Mutations in a minibinder against the Chromatiales UPF0102 protein EX272_08615

The target is UPF0102 protein EX272_08615 from Chromatiales: MTVGRGSTGALGEHAEQLAFRFLIDRGLQPVARNFRTRGGEIDLILLDGDCLAFVEVRCRRSARFTDPELTVDRHKQRKLVRTAALFAARHRAYAQHVMRFDVVAIEGDECPAIHWIKDAFRPNDSAL

The starting binder has 64 residues: MFGDLKKAMRFLMKFTDKELKEIAKEYKKNGKSSKFVKSVGESFGLKLSEDTLILVKAVLDEFL

The predicted pose of the binder on its target:
Amino acid sequence: MTVGRGSTGALGEHAEQLAFRFLIDRGLQPVARNFRTRGGEIDLILLDGDCLAFVEVRCRRSARFTDPELTVDRHKQRKLVRTAALFAARHRAYAQHVMRFDVVAIEGDECPAIHWIKDAFRPNDSAL
Amino acid sequence: MFGDLKKAMRFLMKFTDKELKEIAKEYKKNGKSSKFVKSVGESFGLKLSEDTLILVKAVLDEFL
């Protein structure tokens, strides 16, 4: 869900750190964090073997959402794909890697459940 | 790899960052037209679909 409950991103920073550590613990190699452009931002970028994973981190506290956690809306998808293309254009070492778009959803406060959804969407795929 | 993203990267990786900046300037001078971008791709044998053009144009805008 949305971060920014009056804190200057403290909850979003905590969720992002949890996601980052979760992925590192699973063997992914860090590439970049908070890659920003004028048209979008990618929370985490990591290598999962030969695959460059662009990761969107989502945080949900006490409210259960039956639908929104499972999908990235098409507007956000387009922004993520554009931002990923820019990243690869500026970081040529990664331009030949297979690219994947993942979601890490973090639910709860003190004992958060972490859900890693690999390949959460595919741009220009009819199955989306 | 996704088709449109892969083709966009083939276009973009043909050029250095300096060259992309110059292409972006010429793109702007040409009214940010798809025809201009298509002609650049055709000069090295790459045909760009409309969806690929959207990605390339968005990246060129970031170099302006």
């Amino acid at each position: 869900m949305t971060v920014g409950r009056g804190s200057t991103g403290a909850l979003g920073e905590h969720a992002e750190q949890l996601a980052f550590r979760f992925l590192i613990d699973r063997g992914l190699q860090p590439v970049a964090r908070n890659f920003r452009t004028r048209g979008g931002e990618i929370d985490l970028i990591l290598l999962d073997g030969d695959c460059l994973a662009f990761v969107e981190v989502r945080c949900r506290r006490s409210a259960r959402f039956t639908d929104p956690e499972l999908t990235v809306d098409r507007h956000k998808q387009r922004k993520l794909v554009r931002t990923a293309a820019l990243f690869a254009a500026r970081h040529r070492a990664y331009a030949q890697h297979v690219m994947r778009f993942d979601v890490v959803a973090i639910e709860g406060d003190e004992c958060p459940a972490i859900h890693w959804i690999k390949d959460a969407f595919r741009p220009n795929d009819s199955a989306l | 790899m996704f088709g449109d993203l892969k083709k966009a990267m083939r276009f973009l990786m043909k050029f250095t960052d300096k060259e992309l900046k110059e292409i972006a300037k010429e793109y702007k001078k040409n009214g940010k037209s798809s025809k201009f971008v298509k002609s650049v791709g055709e000069s090295f044998g790459l045909k760009l679909s409309e969806d690929t053009l959207i990605l390339v144009k968005a990246v060129l805008d970031e170099f302006l």

Every structure and every change in binding described here is a computational prediction, not a measurement.

The first variant has lysine in place of the binder's Phe63, a helix 4 residue that rests against target Leu86. Computed binding goes up sharply, and this becomes the running best. Lys63 only grazes target Ala89, so the contacts do not explain the gain, though a flexible, charged side chain may suit this position better than a ring.

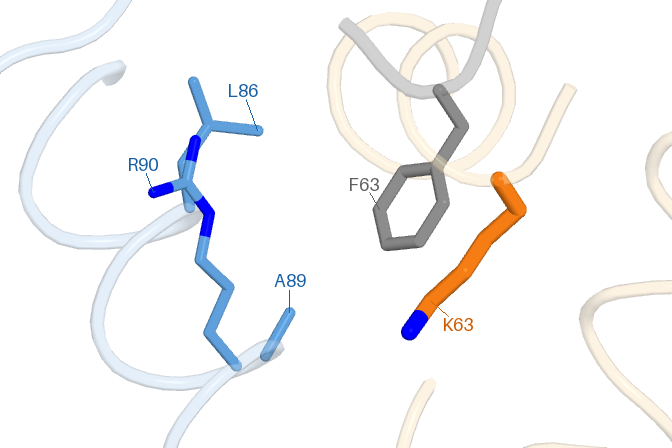
Lysine (orange) in place of Phe63 (gray), with target Leu86, Ala89 and Arg90 (blue). In every panel, a dashed line is a polar contact in that particular model; only those that persist from model to model count as bonds in the text.

Next, glycine in place of Glu62 removes a helix 4 side chain that contacts target Leu86 and forms a salt bridge with target Arg90. Predicted binding is greatly reduced, and Glu62 stays. No reliable bound structure emerges, plausibly because glycine both loses the charge pair and loosens the helix.

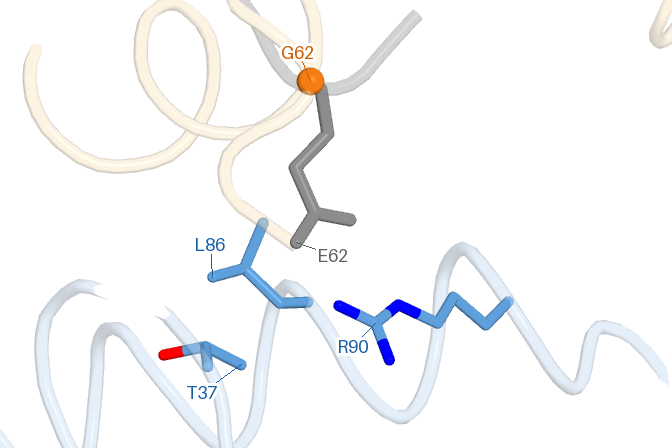
Glycine in place of Glu62, overlaid on the earlier design's pose, with target Thr37, Leu86 and Arg90.

In helix 1, glutamate in place of Met13 alters a residue lying against target Arg92 and Ala95. The mutation is predicted to be very harmful and is dropped. The binder's placement becomes uncertain, suggesting that this site needs nonpolar contact despite the nearby arginine.

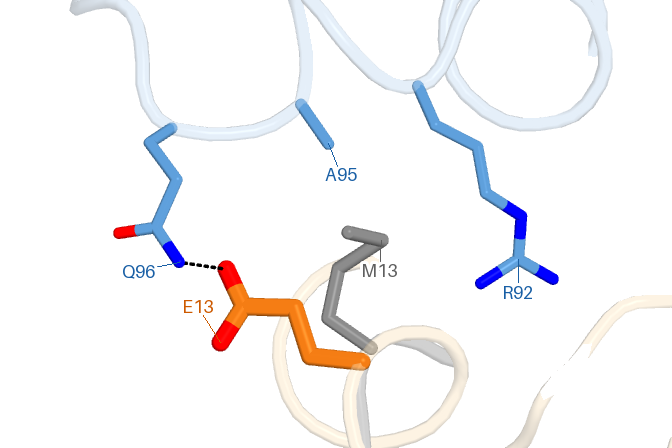
Glutamate in place of Met13, with target Arg92, Ala95 and Gln96.

Aspartate in place of Glu62 shortens the acidic side chain that meets target Leu86 and Arg90. Predicted binding is improved, and Asp62 joins Lys63 in the running best. Both interactions persist, while contact with target Ala85 passes from binder Leu55 to Val59. The shorter side chain may hold the salt bridge at a smaller cost in flexibility.

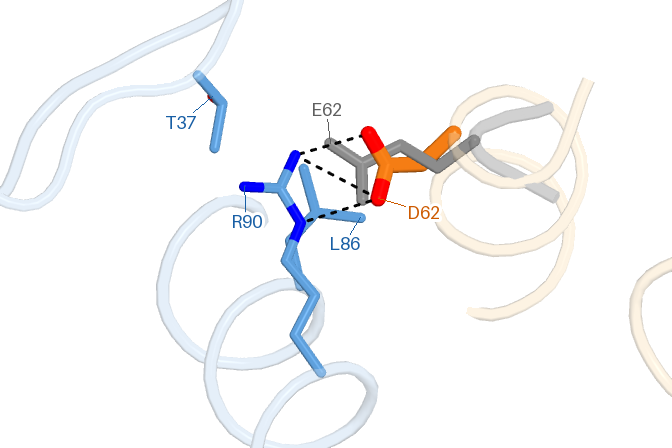
Aspartate in place of Glu62, with target Thr37, Leu86 and Arg90.

Valine in place of Ala58 enlarges a helix 4 residue that touches target Arg82. Predicted binding is essentially unchanged, so alanine is retained. Val58 reaches target Leu86 as well as Arg82, and binder Phe2 gains target Pro123, but binder Val59 loses Leu86. These shifts may cancel out.

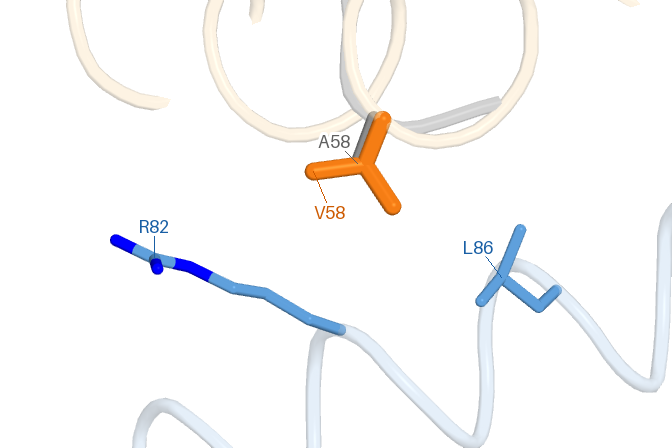
Valine in place of Ala58, with target Arg82 and Leu86.

One helical turn away, phenylalanine in place of Leu55 changes the side chain seated against target Val81 and Arg82. This variant is expected to be a much weaker binder and is set aside. It cannot be placed reliably on the target, perhaps because the rigid ring does not fit where leucine does.

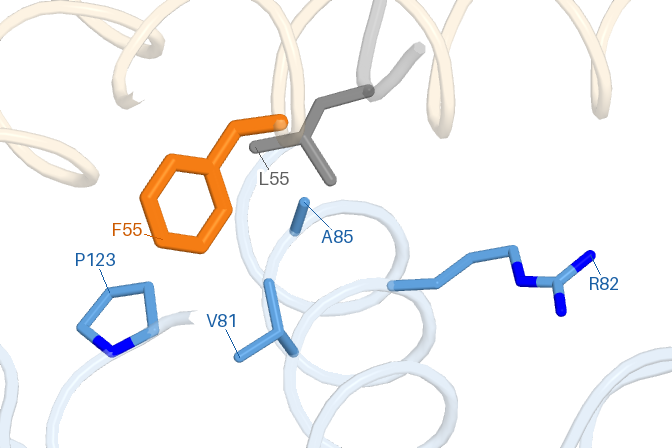
Phenylalanine in place of Leu55, with target Val81, Arg82, Ala85 and Pro123.

Phenylalanine in place of Asp51 puts a ring at a helix 4 position with no consistent target contact. Computed binding stays about level, and the mutation is not kept. Phe51 meets target Arg78 and Val81, and binder Met9 reaches target Met99, so added contact does not necessarily improve the prediction.

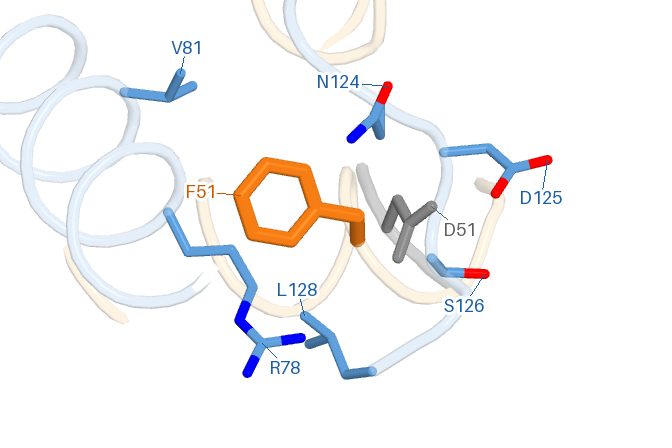
Phenylalanine in place of Asp51, with target residues including Arg78 and Val81.

The next variant combines leucine in place of Phe15 with glutamine in place of Ala58. Binder Phe15, in a loop, makes a backbone hydrogen bond to target Arg92, while Ala58 touches target Arg82. Computed binding goes down steeply, and neither mutation is kept. With no dependable bound structure and neither mutation tested alone, the loss cannot be assigned to one of them.

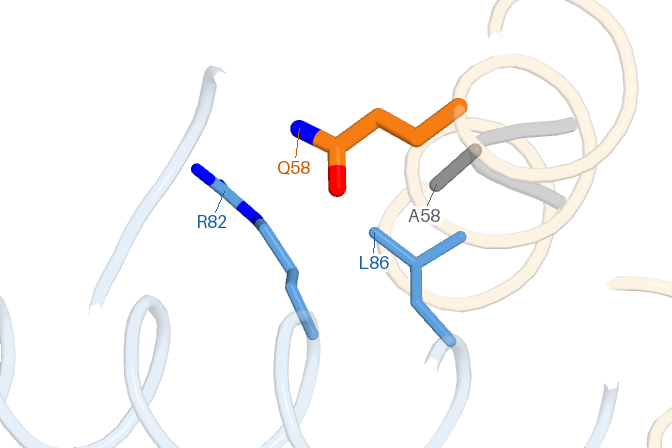
Glutamine in place of Ala58, with target Arg82 and Leu86.

Glutamate in place of Asp4 lengthens a helix 1 residue that just brushes target Asn124. The mutation is predicted to be harmless but offers no gain, and Asp4 remains. Glu4 lies against target Pro123, a contact that appears to add little.

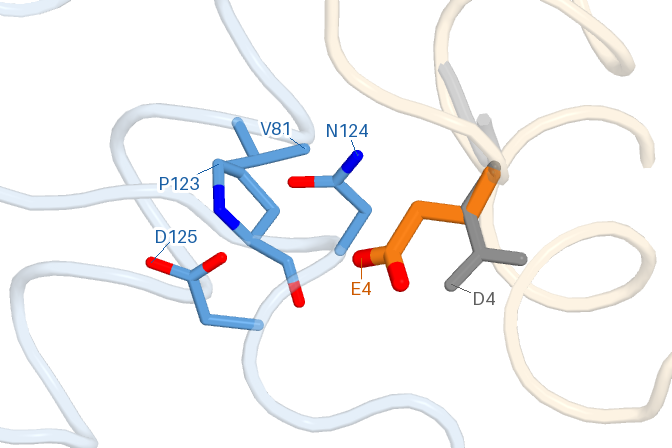
Glutamate in place of Asp4, with target Val81, Pro123, Asn124 and Asp125.

Tyrosine in place of Leu5 is then paired with glycine in place of Ala58. Leu5, in helix 1, nestles among target Ala85, Met99 and Phe101, and Ala58 adjoins target Arg82. Predicted binding is greatly reduced, and the running best stands. No convincing complex is modelled. Tyrosine might crowd the nonpolar patch and glycine might destabilize helix 4, but their effects cannot be separated.

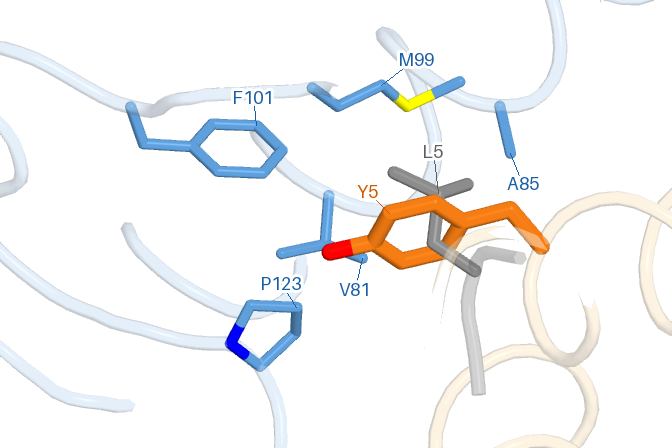
Tyrosine in place of Leu5, with target residues including Ala85, Met99 and Phe101.

Glutamate in place of Asp4, beside target Asn124, returns together with alanine in place of Asp62, the partner of target Leu86 and Arg90. The pair is predicted to be very harmful and is discarded. The bound arrangement is uncertain, but since Glu4 alone is neutral, the likely cause is loss of the acid at position 62, consistent with the glycine result there.

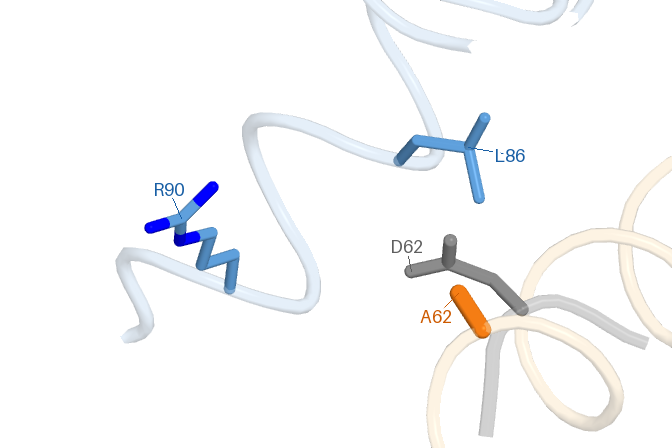
Alanine in place of Asp62, with target Leu86 and Arg90.

Tyrosine in place of Lys63 restores a ring where the binder lightly touches target Ala89. Computed binding goes down markedly, and lysine stays. Tyr63 donates a hydrogen bond to the backbone of Ala89, so the contacts do not account for the loss. As phenylalanine also fares much worse than lysine, the position seems to disfavor rings or to benefit from positive charge.

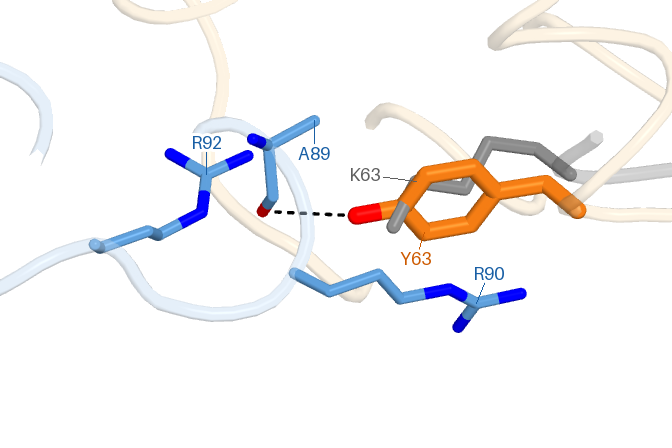
Tyrosine in place of Lys63, with target Ala89, Arg90 and Arg92.

Another variant couples tyrosine in place of Lys63 with threonine in place of Met1, the binder's first residue, which rests on target Arg122 and Pro123. It is expected to be a far weaker binder and is not adopted. Thr1 contacts target Asn124, binder Phe2 gains Pro123, and Tyr63 skims target Ala89 and Arg90. Tyrosine alone suffices for a large loss, leaving the effect of threonine unclear.

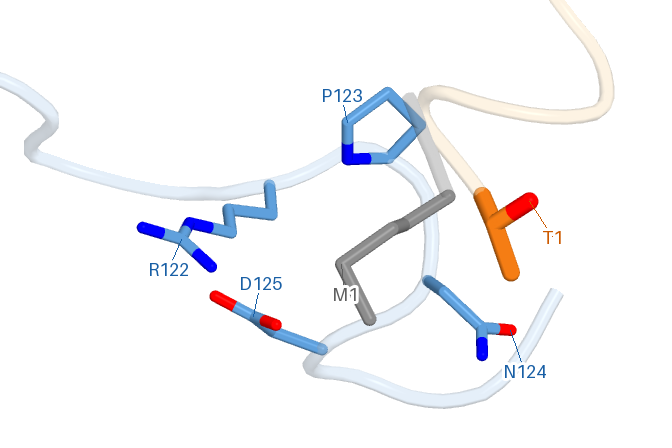
Threonine in place of Met1, with target Arg122, Pro123, Asn124 and Asp125.

Valine in place of Ile23 trims a helix 2 residue that has no lasting contact with the target. Predicted binding is about the same, and isoleucine is retained. Val23 also stays off the interface, which probably explains the tolerance, although binder Phe2 picks up target Pro123.

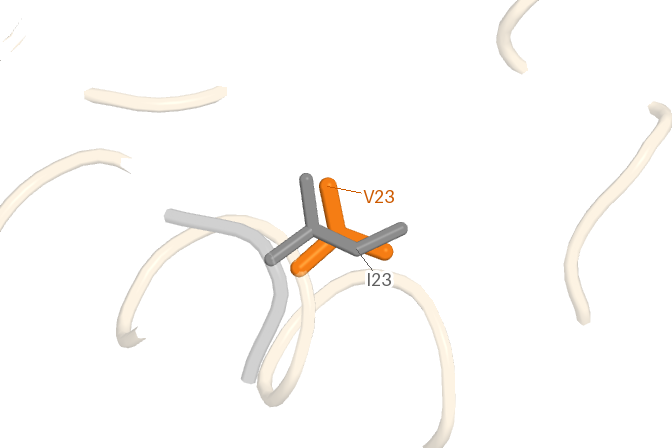
Valine in place of Ile23, with no target residue close enough to show.

In helix 3, alanine in place of Gly41 accompanies lysine in place of Ser43; neither original residue consistently touches the target. Computed binding goes up, and both mutations enter the running best. The new side chains do not engage the target either, but binder Met9 gains target Ala89. Both substitutions generally favor helices and may steady the fold, though neither can be credited individually.

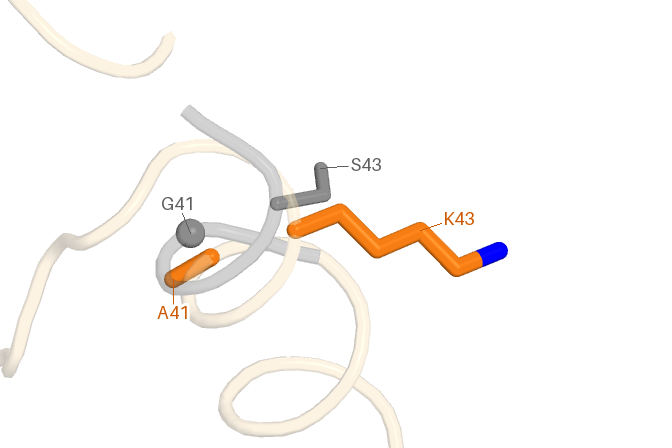
Alanine in place of Gly41 and lysine in place of Ser43, with no target residue close enough to show.

Valine in place of Leu5 shortens the side chain that meets target Ala85, Met99 and Phe101. Predicted binding is strongly reduced, so leucine stays. Val5 keeps Ala85 and Met99 but loses Phe101, and binder Val59 parts from Ala85. Valine is probably too short to fill this patch.

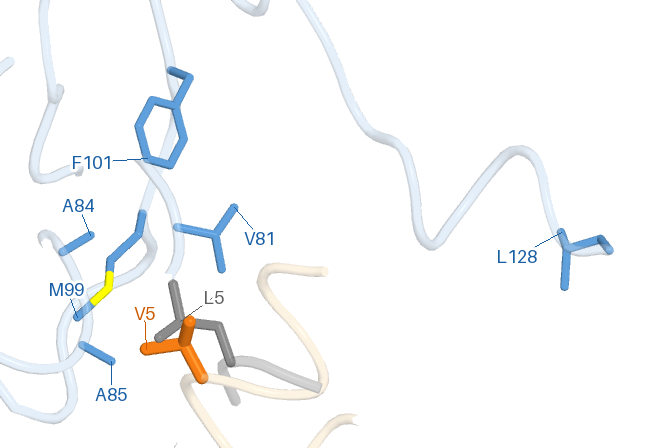
Valine in place of Leu5, with target residues including Ala85, Met99 and Phe101.

The best design overall carries Ala41, Lys43, Asp62 and Lys63 and is expected to be a much stronger binder than the starting design. Its sequence is: MFGDLKKAMRFLMKFTDKELKEIAKEYKKNGKSSKFVKSVAEKFGLKLSEDTLILVKAVLDDKL

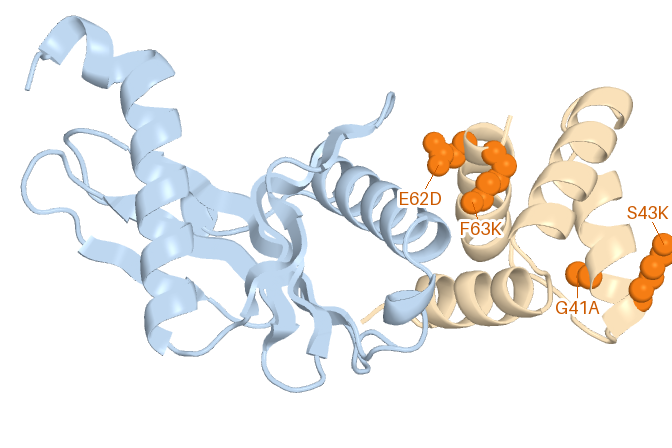
The final complex, with the target in pale blue, the binder in pale orange and side chains that differ from the start as orange spheres.

Against this target, the predictions favor a closely fitted nonpolar face on binder helices 1 and 4, supported by a salt bridge. Position 5 suits leucine, which reaches target Phe101, and position 13 suits methionine against target Arg92 and Ala95. Leucine fits position 55 beside target Val81 and Arg82, while position 58 accepts alanine or valine. Position 62 calls for an acid, preferably aspartate, to pair with target Arg90. Binder Phe2, Met9 and Val59 add nonpolar contacts and Phe15 a backbone hydrogen bond, though none is varied alone.

Outside these contacts, the predictions favor lysine at binder position 63 and the helix-forming pair Ala41 and Lys43. They disfavor phenylalanine or tyrosine at 63, phenylalanine at 55, glutamate at 13, valine at 5 and removal of the acid at 62, while extra contacts from positions 4 and 51 bring no clear computed benefit.